# Reading a nanobody interface on a 2'-5' RNA ligase family protein

The surface this nanobody covers is a patch of a 2'-5' RNA ligase family protein made of a helix, neighboring strands and a short loop. The helix presents acidic, basic and nonpolar side chains, while one strand carries a run of very small residues.

Target sequence: MYLVHTHLELPSGEELPQNIRALVRSAIVSRDLVEHVAVHPTPPSHLTLGFYLLTESLDEAEERAVRVCHRLLCDVPQLATARLTGAGVPLMPLAFAPHRVD

Starting nanobody: QWQLVESGGGLVQAGGSLRLSCTASGFTFSKYWMGWYRQTAGNEREWVALIFTSGGAIYADSVKGRFTISRDNAKNTVYLQMNSLKPEDTAVYYCTALKPGRYYYISDGYWGQGTPVTVSS

Predicted structure:
Amino acid sequence: MYLVHTHLELPSGEELPQNIRALVRSAIVSRDLVEHVAVHPTPPSHLTLGFYLLTESLDEAEERAVRVCHRLLCDVPQLATARLTGAGVPLMPLAFAPHRVD
Amino acid sequence: QWQLVESGGGLVQAGGSLRLSCTASGFTFSKYWMGWYRQTAGNEREWVALIFTSGGAIYADSVKGRFTISRDNAKNTVYLQMNSLKPEDTAVYYCTALKPGRYYYISDGYWGQGTPVTVSS
Repeated sequence: MYLVHTHLELPSGEELPQNIRALVRSAIVSRDLVEHVAVHPTPPSHLTLGFYLLTESLDEAEERAVRVCHRLLCDVPQLATARLTGAGVPLMPLAFAPHRVD
Repeated sequence: QWQLVESGGGLVQAGGSLRLSCTASGFTFSKYWMGWYRQTAGNEREWVALIFTSGGAIYADSVKGRFTISRDNAKNTVYLQMNSLKPEDTAVYYCTALKPGRYYYISDGYWGQGTPVTVSS
């Protein structure tokens, strides 16, 4: 079981709907192959999704998380203007370094 | 240190085709996801396509069925084949590299100077 986070950001001046947890959960379908989704809003405009995935490798889990996340951006109208700003395994803030040179 | 160089843009009539290339150096190309973004004046960069290290690809809805992203790891190069071009596709096209297994930020550029594409009606 892998946990992969995706980070979403709405444009300046737009806010997450109060029912964002229900919207995301209802938009997950069986063909997404997601065991569970954790929804973590940071109002007004930031959203972190935690995907729990059964895959053979971390690379497959990361790929699936990003595929599902982009599908949600297409299929959930309230997220249509959001951008994917980050994806991967959750890290401590002090361990959050530039993704090159490491 | 690392470098991304886009090429292949130009002027084309609506319905035409172009193939963009992006050549990378300074990092292990085969270990990175590669993406294409585009930007019009006064707007933020818009995601167009992403190719994973597996070779799988995803596309923005506005380009699905018309654009194809591909990669050649031996040449450290990612391509964007753009068919059935529309005036709305007019933009500067940028490539970027994204590393799986760590957080990445699309808003901060590991991308080159871009290659302009103009689609006339």

Numbering is sequential along each chain, with no antibody scheme. At the start, the nanobody's W33 and F52 rest on the target helix around E63 and V66, its W47 and I58 meet target H70, and its CDR3 loop reaches the strands near target H7, G86 and A87.

All structures and outcomes here are computed, with nothing measured in an assay. Each mutant is compared with the template, meaning the best design so far, and a substitution is carried forward only if it ranks higher.

## Y110F

Removing the hydroxyl from this CDR3 tyrosine leaves the ranking about the same. Neither ring makes steady contact with the target, which probably explains the tolerance. Elsewhere, binder Y103 loses its hydrogen bond to target H7, while binder R102 and Y105 settle against target L91 and G86, respectively.

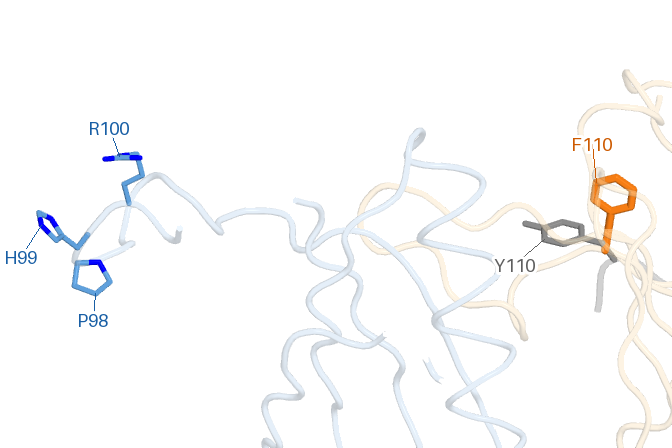
Y110F, with the old side chain in gray, the new one in orange and target P98, H99 and R100 in blue. In every panel, a dashed line is a polar contact in that particular model; a bond that most other predictions lack is treated as absent in the text.

## R102K

Exchanging arginine for lysine in CDR3 has no clear effect on predicted binding. The arginine only grazes target E62, A87 and G88, and the lysine, in a shifted pose, grazes A87. Both are positively charged, and neither appears to contribute much directly.

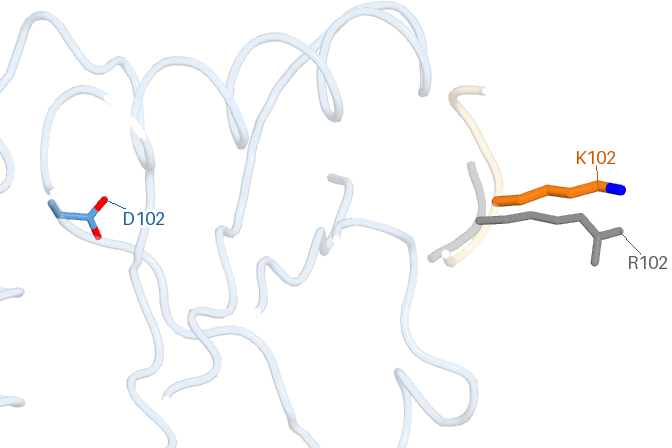
R102K on the binder, shown with target D102.

## S54K

The CDR2 substitution S54K is predicted to impair binding. Serine forms a hydrogen bond with E63 on the target helix. Lysine might seem a natural partner for that glutamate, but the longer side chain only brushes target S57. Losing a short, well-placed polar contact is the likely cost.

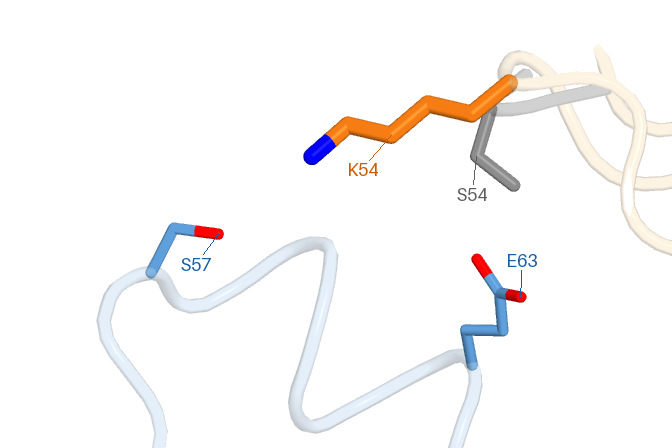
S54K with target S57 and E63.

## Y103I

With isoleucine at CDR3 position 103, the mutant ranks level with the template. The tyrosine hydrogen-bonds to target H7 and lies against H7 and L91, whereas isoleucine leans on target G88 and P90. The new packing may make up for the old.

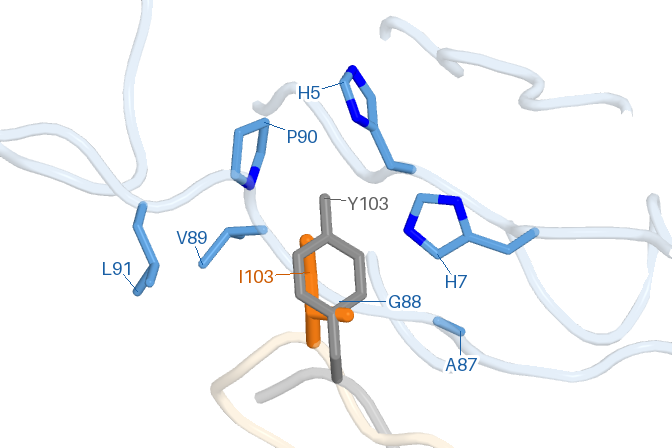
Y103I among target residues including H7, G88, P90 and L91.

## Y105I

The same exchange at CDR3 position 105 also makes little difference in silico. Tyrosine has only glancing contact with target T85 and H99, and isoleucine with T85 and G86, so there seems little to lose. The backbone of binder Y59 gains a hydrogen bond to target H70, without evident benefit.

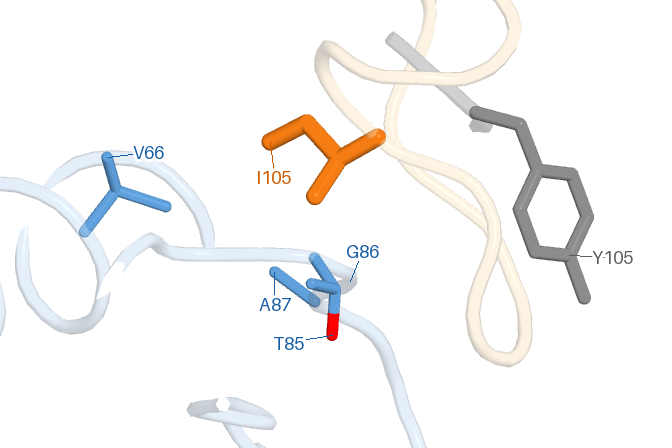
Y105I with target V66, T85, G86 and A87, the old binder overlaid on the new pose.

## Y104W

Enlarging CDR3 residue 104 to tryptophan is predicted to improve binding. The tyrosine covers target G86 and A87. Tryptophan keeps that coverage, extends it to L84 and makes a backbone-to-backbone hydrogen bond with A87. Next door, binder Y105 comes to rest against target H7.

Glycine and alanine leave a strand's backbone accessible, so a broad, flat indole plausibly suits this surface. Y104W joins the template.

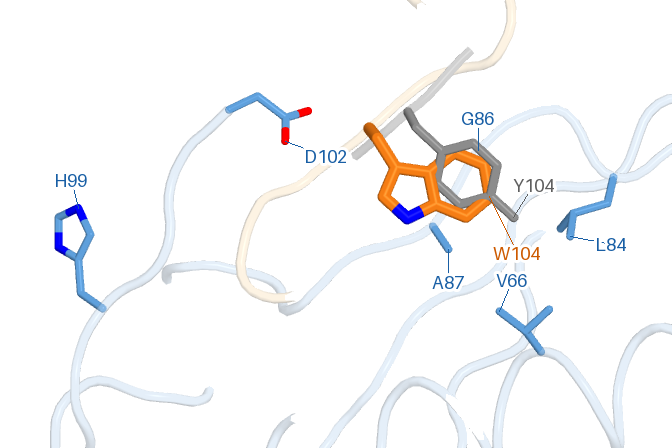
Y104W with target residues including V66, L84, G86 and A87.

## G56D

Aspartate in place of this CDR2 glycine leaves predicted binding essentially unchanged. Glycine sits at the fringe of target E63 and R67. Aspartate forms a salt bridge with R67 but also brings its negative charge close to E63, and binder F52 loses its packing against R67. These effects may cancel.

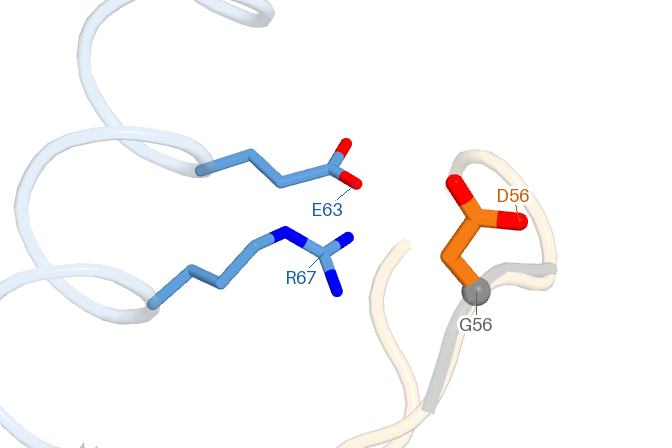
G56D beside target E63 and R67.

## L50F

L50F, in CDR2, outperforms the template in silico. Leucine makes light contact with target V66, and phenylalanine with both V66 and H70. The ring may fill the space beside the helix better, though such faint contacts do not really explain the gain. The template now carries L50F/Y104W.

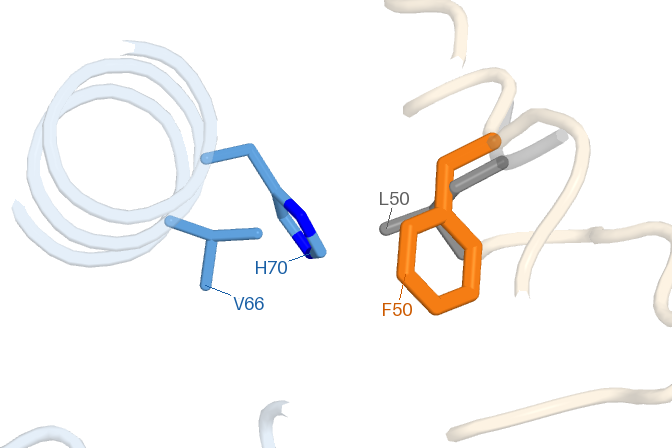
L50F with target V66 and H70.

## R102H

Histidine at CDR3 position 102 ranks about the same as arginine. Both skim target E62, A87 and G88. Together with the lysine mutant, this suggests that the position has no particular need for arginine's reach or shape.

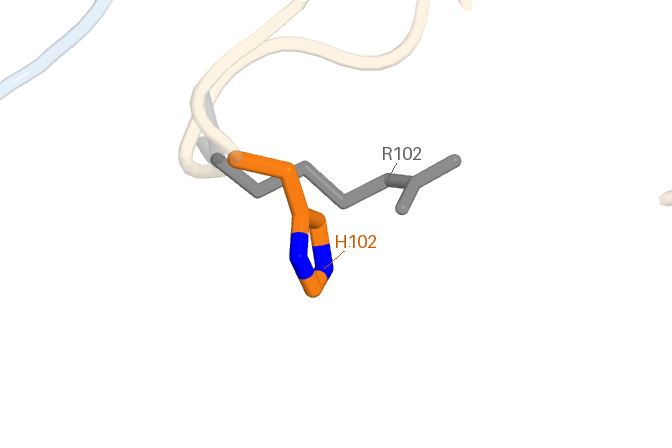
R102H, with no target residue close enough to be drawn.

## G56E

Glutamate at CDR2 position 56 ranks lower than the template's glycine. Both make only marginal contact with target E63 and R67, and the salt bridge seen with aspartate is absent. One reading is that glutamate brings negative charge toward E63 with nothing to compensate.

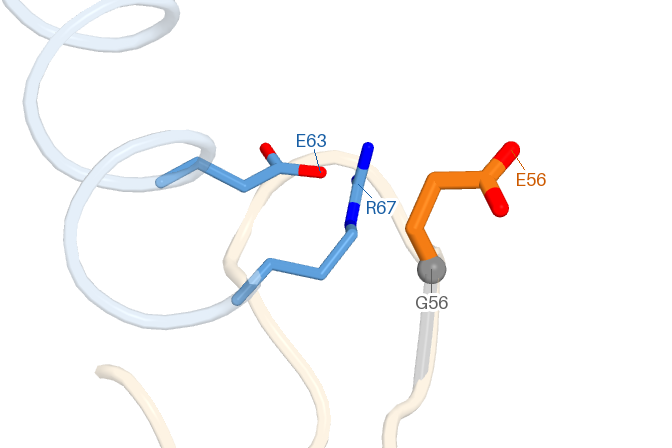
G56E beside target E63 and R67.

## W104Y

Returning CDR3 position 104 to tyrosine is predicted to impair binding. In this template, tryptophan lies against target V66, G86 and A87. Tyrosine retains the backbone hydrogen bond and packing with A87 but gives up the rest, which points to the indole's wider coverage as its advantage.

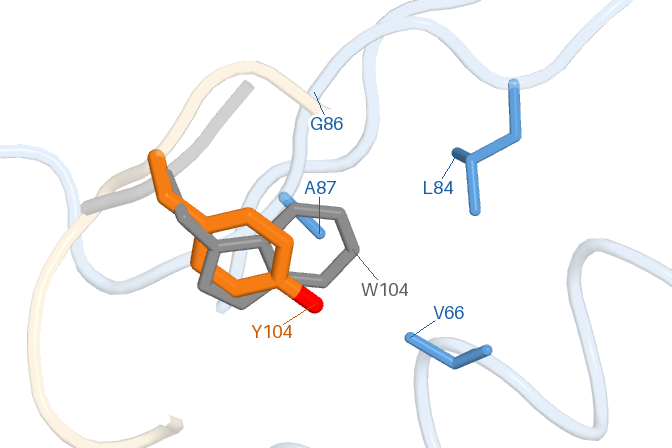
W104Y with target V66, L84, G86 and A87.

## W104G

Removing the same side chain altogether also underperforms in silico. The tryptophan's packing and its backbone bond to target A87 disappear, and the pose shifts, leaving glycine loosely beside target V89, P90 and L91.

Binder W33 trades target E63 for A87, and binder Y37 picks up target R83 and L84. In the framework, E44 loses its salt bridge to target R83 and D61 leaves target C74. The residue at 104 thus seems to influence how the whole nanobody sits.

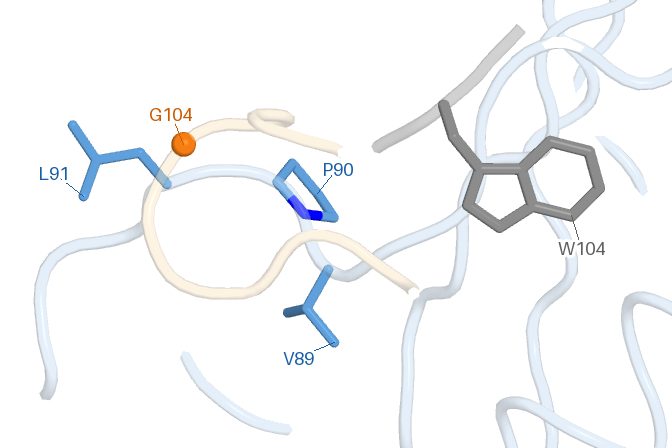
W104G with target V89, P90 and L91, the old binder overlaid on the new pose.

## W104L

Leucine at 104 ranks far lower than the template. The backbone bond to target A87 survives, but the packing is gone, and binder Y103 also lets go of A87. A new backbone hydrogen bond from binder Y59 to target H70 does not rescue it. Hydrophobicity alone appears insufficient, though the contacts leave it unclear why leucine costs more than glycine.

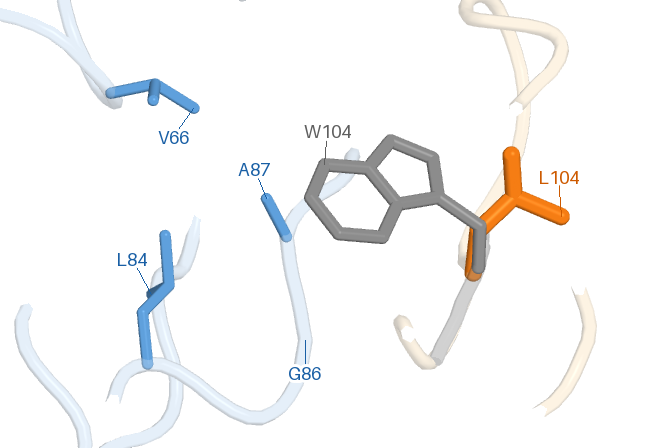
W104L with target V66, L84, G86 and A87.

## P100H

The CDR3 mutant P100H underperforms in silico. Proline only brushes target D59 and E62, whereas histidine hydrogen-bonds to both and presses against D59. The contacts therefore do not explain the loss. Proline restricts the backbone, and its effect on loop shape may be worth more than the added bonds.

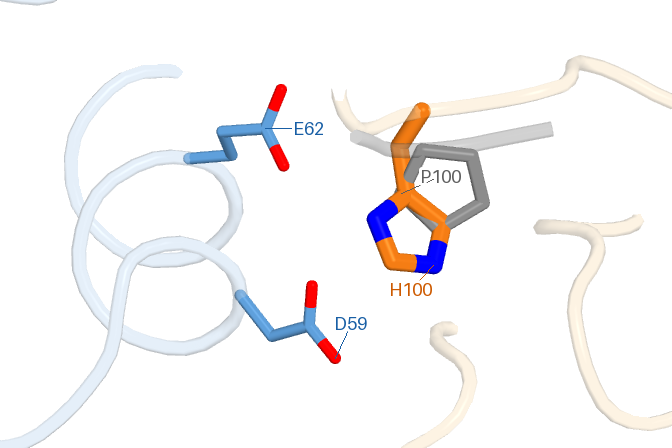
P100H with target D59 and E62.

## Y105R

Arginine at CDR3 position 105 ranks higher than tyrosine. The tyrosine rests against target H7, while arginine just skims target T85 and G86. Binder Y103 gives up its hydrogen bond and packing with H7 and gains contact with G86, and the salt bridge from binder E44 to target R83 is lost.

Arginine makes no firm contact that accounts for the gain. It may let CDR3 settle better along the strand, although isoleucine, in an earlier template, brings no such benefit. The template becomes L50F/Y104W/Y105R.

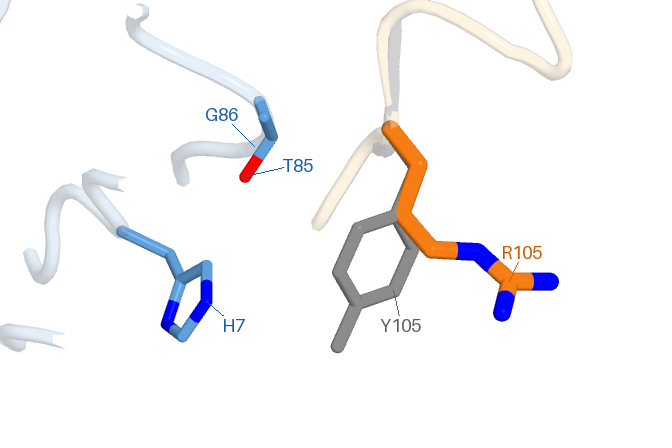
Y105R with target H7, T85 and G86.

## W104Y alongside R105

With R105 in place, the return to tyrosine at 104 is predicted to impair binding severely. Tyrosine again keeps its backbone bond and packing with target A87, but lacks the tryptophan's contact with L84 and G86. Binder E44 regains its salt bridge to target R83, while binder A57 loses a backbone hydrogen bond to target R67. This version of the loop may depend even more on the indole.

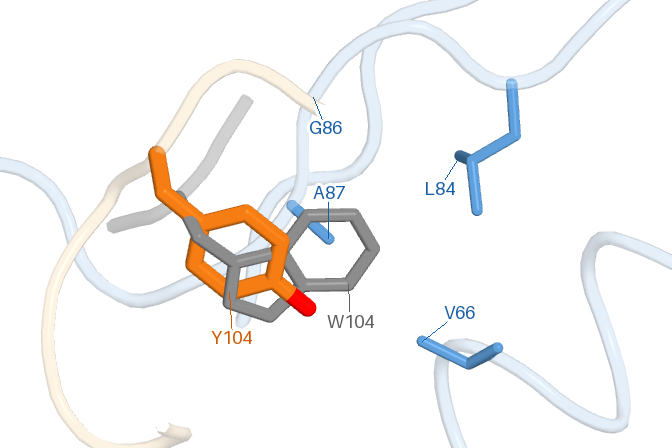
W104Y shown with target V66, L84, G86 and A87.

## F52K

Replacing this CDR2 phenylalanine with lysine gives a mutant that ranks far lower. The ring lies across target E63 and V66. Lysine instead forms salt bridges with target D59 and E62 and lies along E62, with the nanobody in a different pose. Charge pairing seems a poor replacement for aromatic packing on this part of the helix.

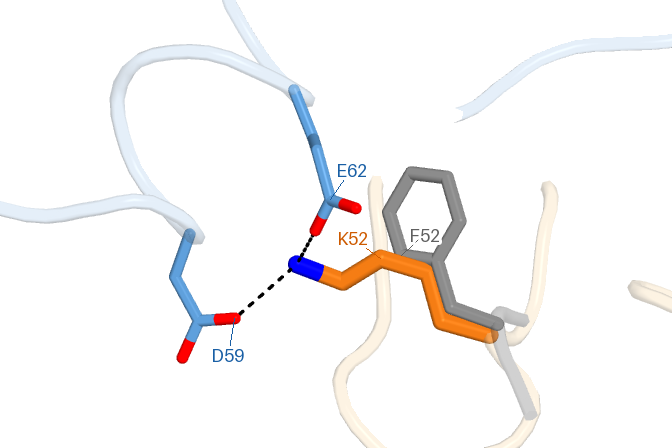
F52K with target D59 and E62, the old binder overlaid on the new pose.

## I106W

Tryptophan at CDR3 position 106 is predicted to weaken binding. Isoleucine sits against target T85 and shares a backbone-to-backbone hydrogen bond with it. Tryptophan keeps both and spreads onto target V66, L84, G86 and A87.

Elsewhere, binder Y59 gains a backbone bond to target H70, but binder A57, D61 and Y103 lose their respective contacts with target R67, C74 and G86. The extra bulk, on surface that W104 already partly covers, may unsettle the wider interface.

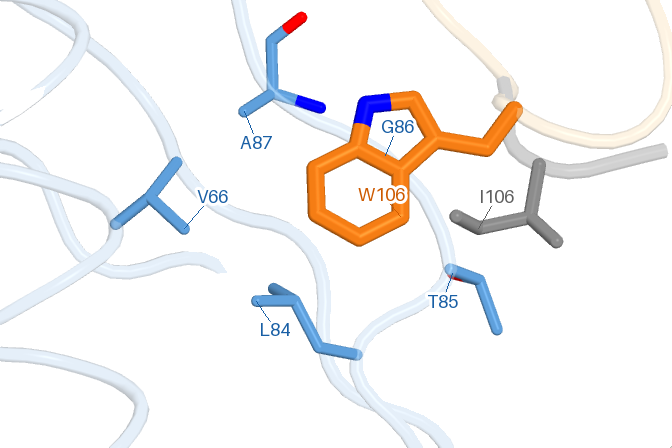
I106W with target V66, L84, T85, G86 and A87.

## L50F/Y104W/Y105R together

The best design overall carries L50F/Y104W/Y105R. It ranks far higher than the starting nanobody, and its interface is predicted with confidence.

Final sequence: QWQLVESGGGLVQAGGSLRLSCTASGFTFSKYWMGWYRQTAGNEREWVAFIFTSGGAIYADSVKGRFTISRDNAKNTVYLQMNSLKPEDTAVYYCTALKPGRYWRISDGYWGQGTPVTVSS

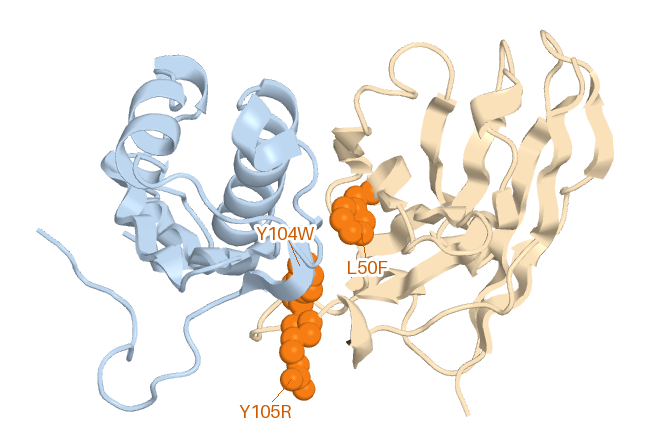
The whole final complex, with the target in pale blue, the binder in pale orange and the side chains that differ from the start as orange spheres.

## What this target wants from a binder

Along the target strand from L84 to G88, the predictions favor broad packing combined with backbone hydrogen bonds. The clearest preference is for tryptophan at binder position 104, where tyrosine, leucine and glycine all rank lower. Beside it, binder I106 pairs with target T85 and fares better than a bulky tryptophan, while position 103 accepts tyrosine or isoleucine in the starting background.

On the target helix, the favored design places aromatic W33 and F52 over target E63 and V66, with a small, polar S54 bonding to E63. Binder W47 and I58 cover target H70, D61 meets target C74, and the backbones of A57 and G101 bond to target R67 and E62. Of these binder positions, only 52 and 54 are tested by substitution.

At the binder's more lightly engaged positions, the predictions prefer phenylalanine at 50, proline at 100 and arginine at 105, and tolerate the substitutions tried at 102 and 110. They disfavor lysine at 52 or 54, despite the acidic residues nearby, and glutamate at 56. They also caution against adding contacts for their own sake: histidine at 100 and tryptophan at 106 each engage more of the target, and each ranks lower.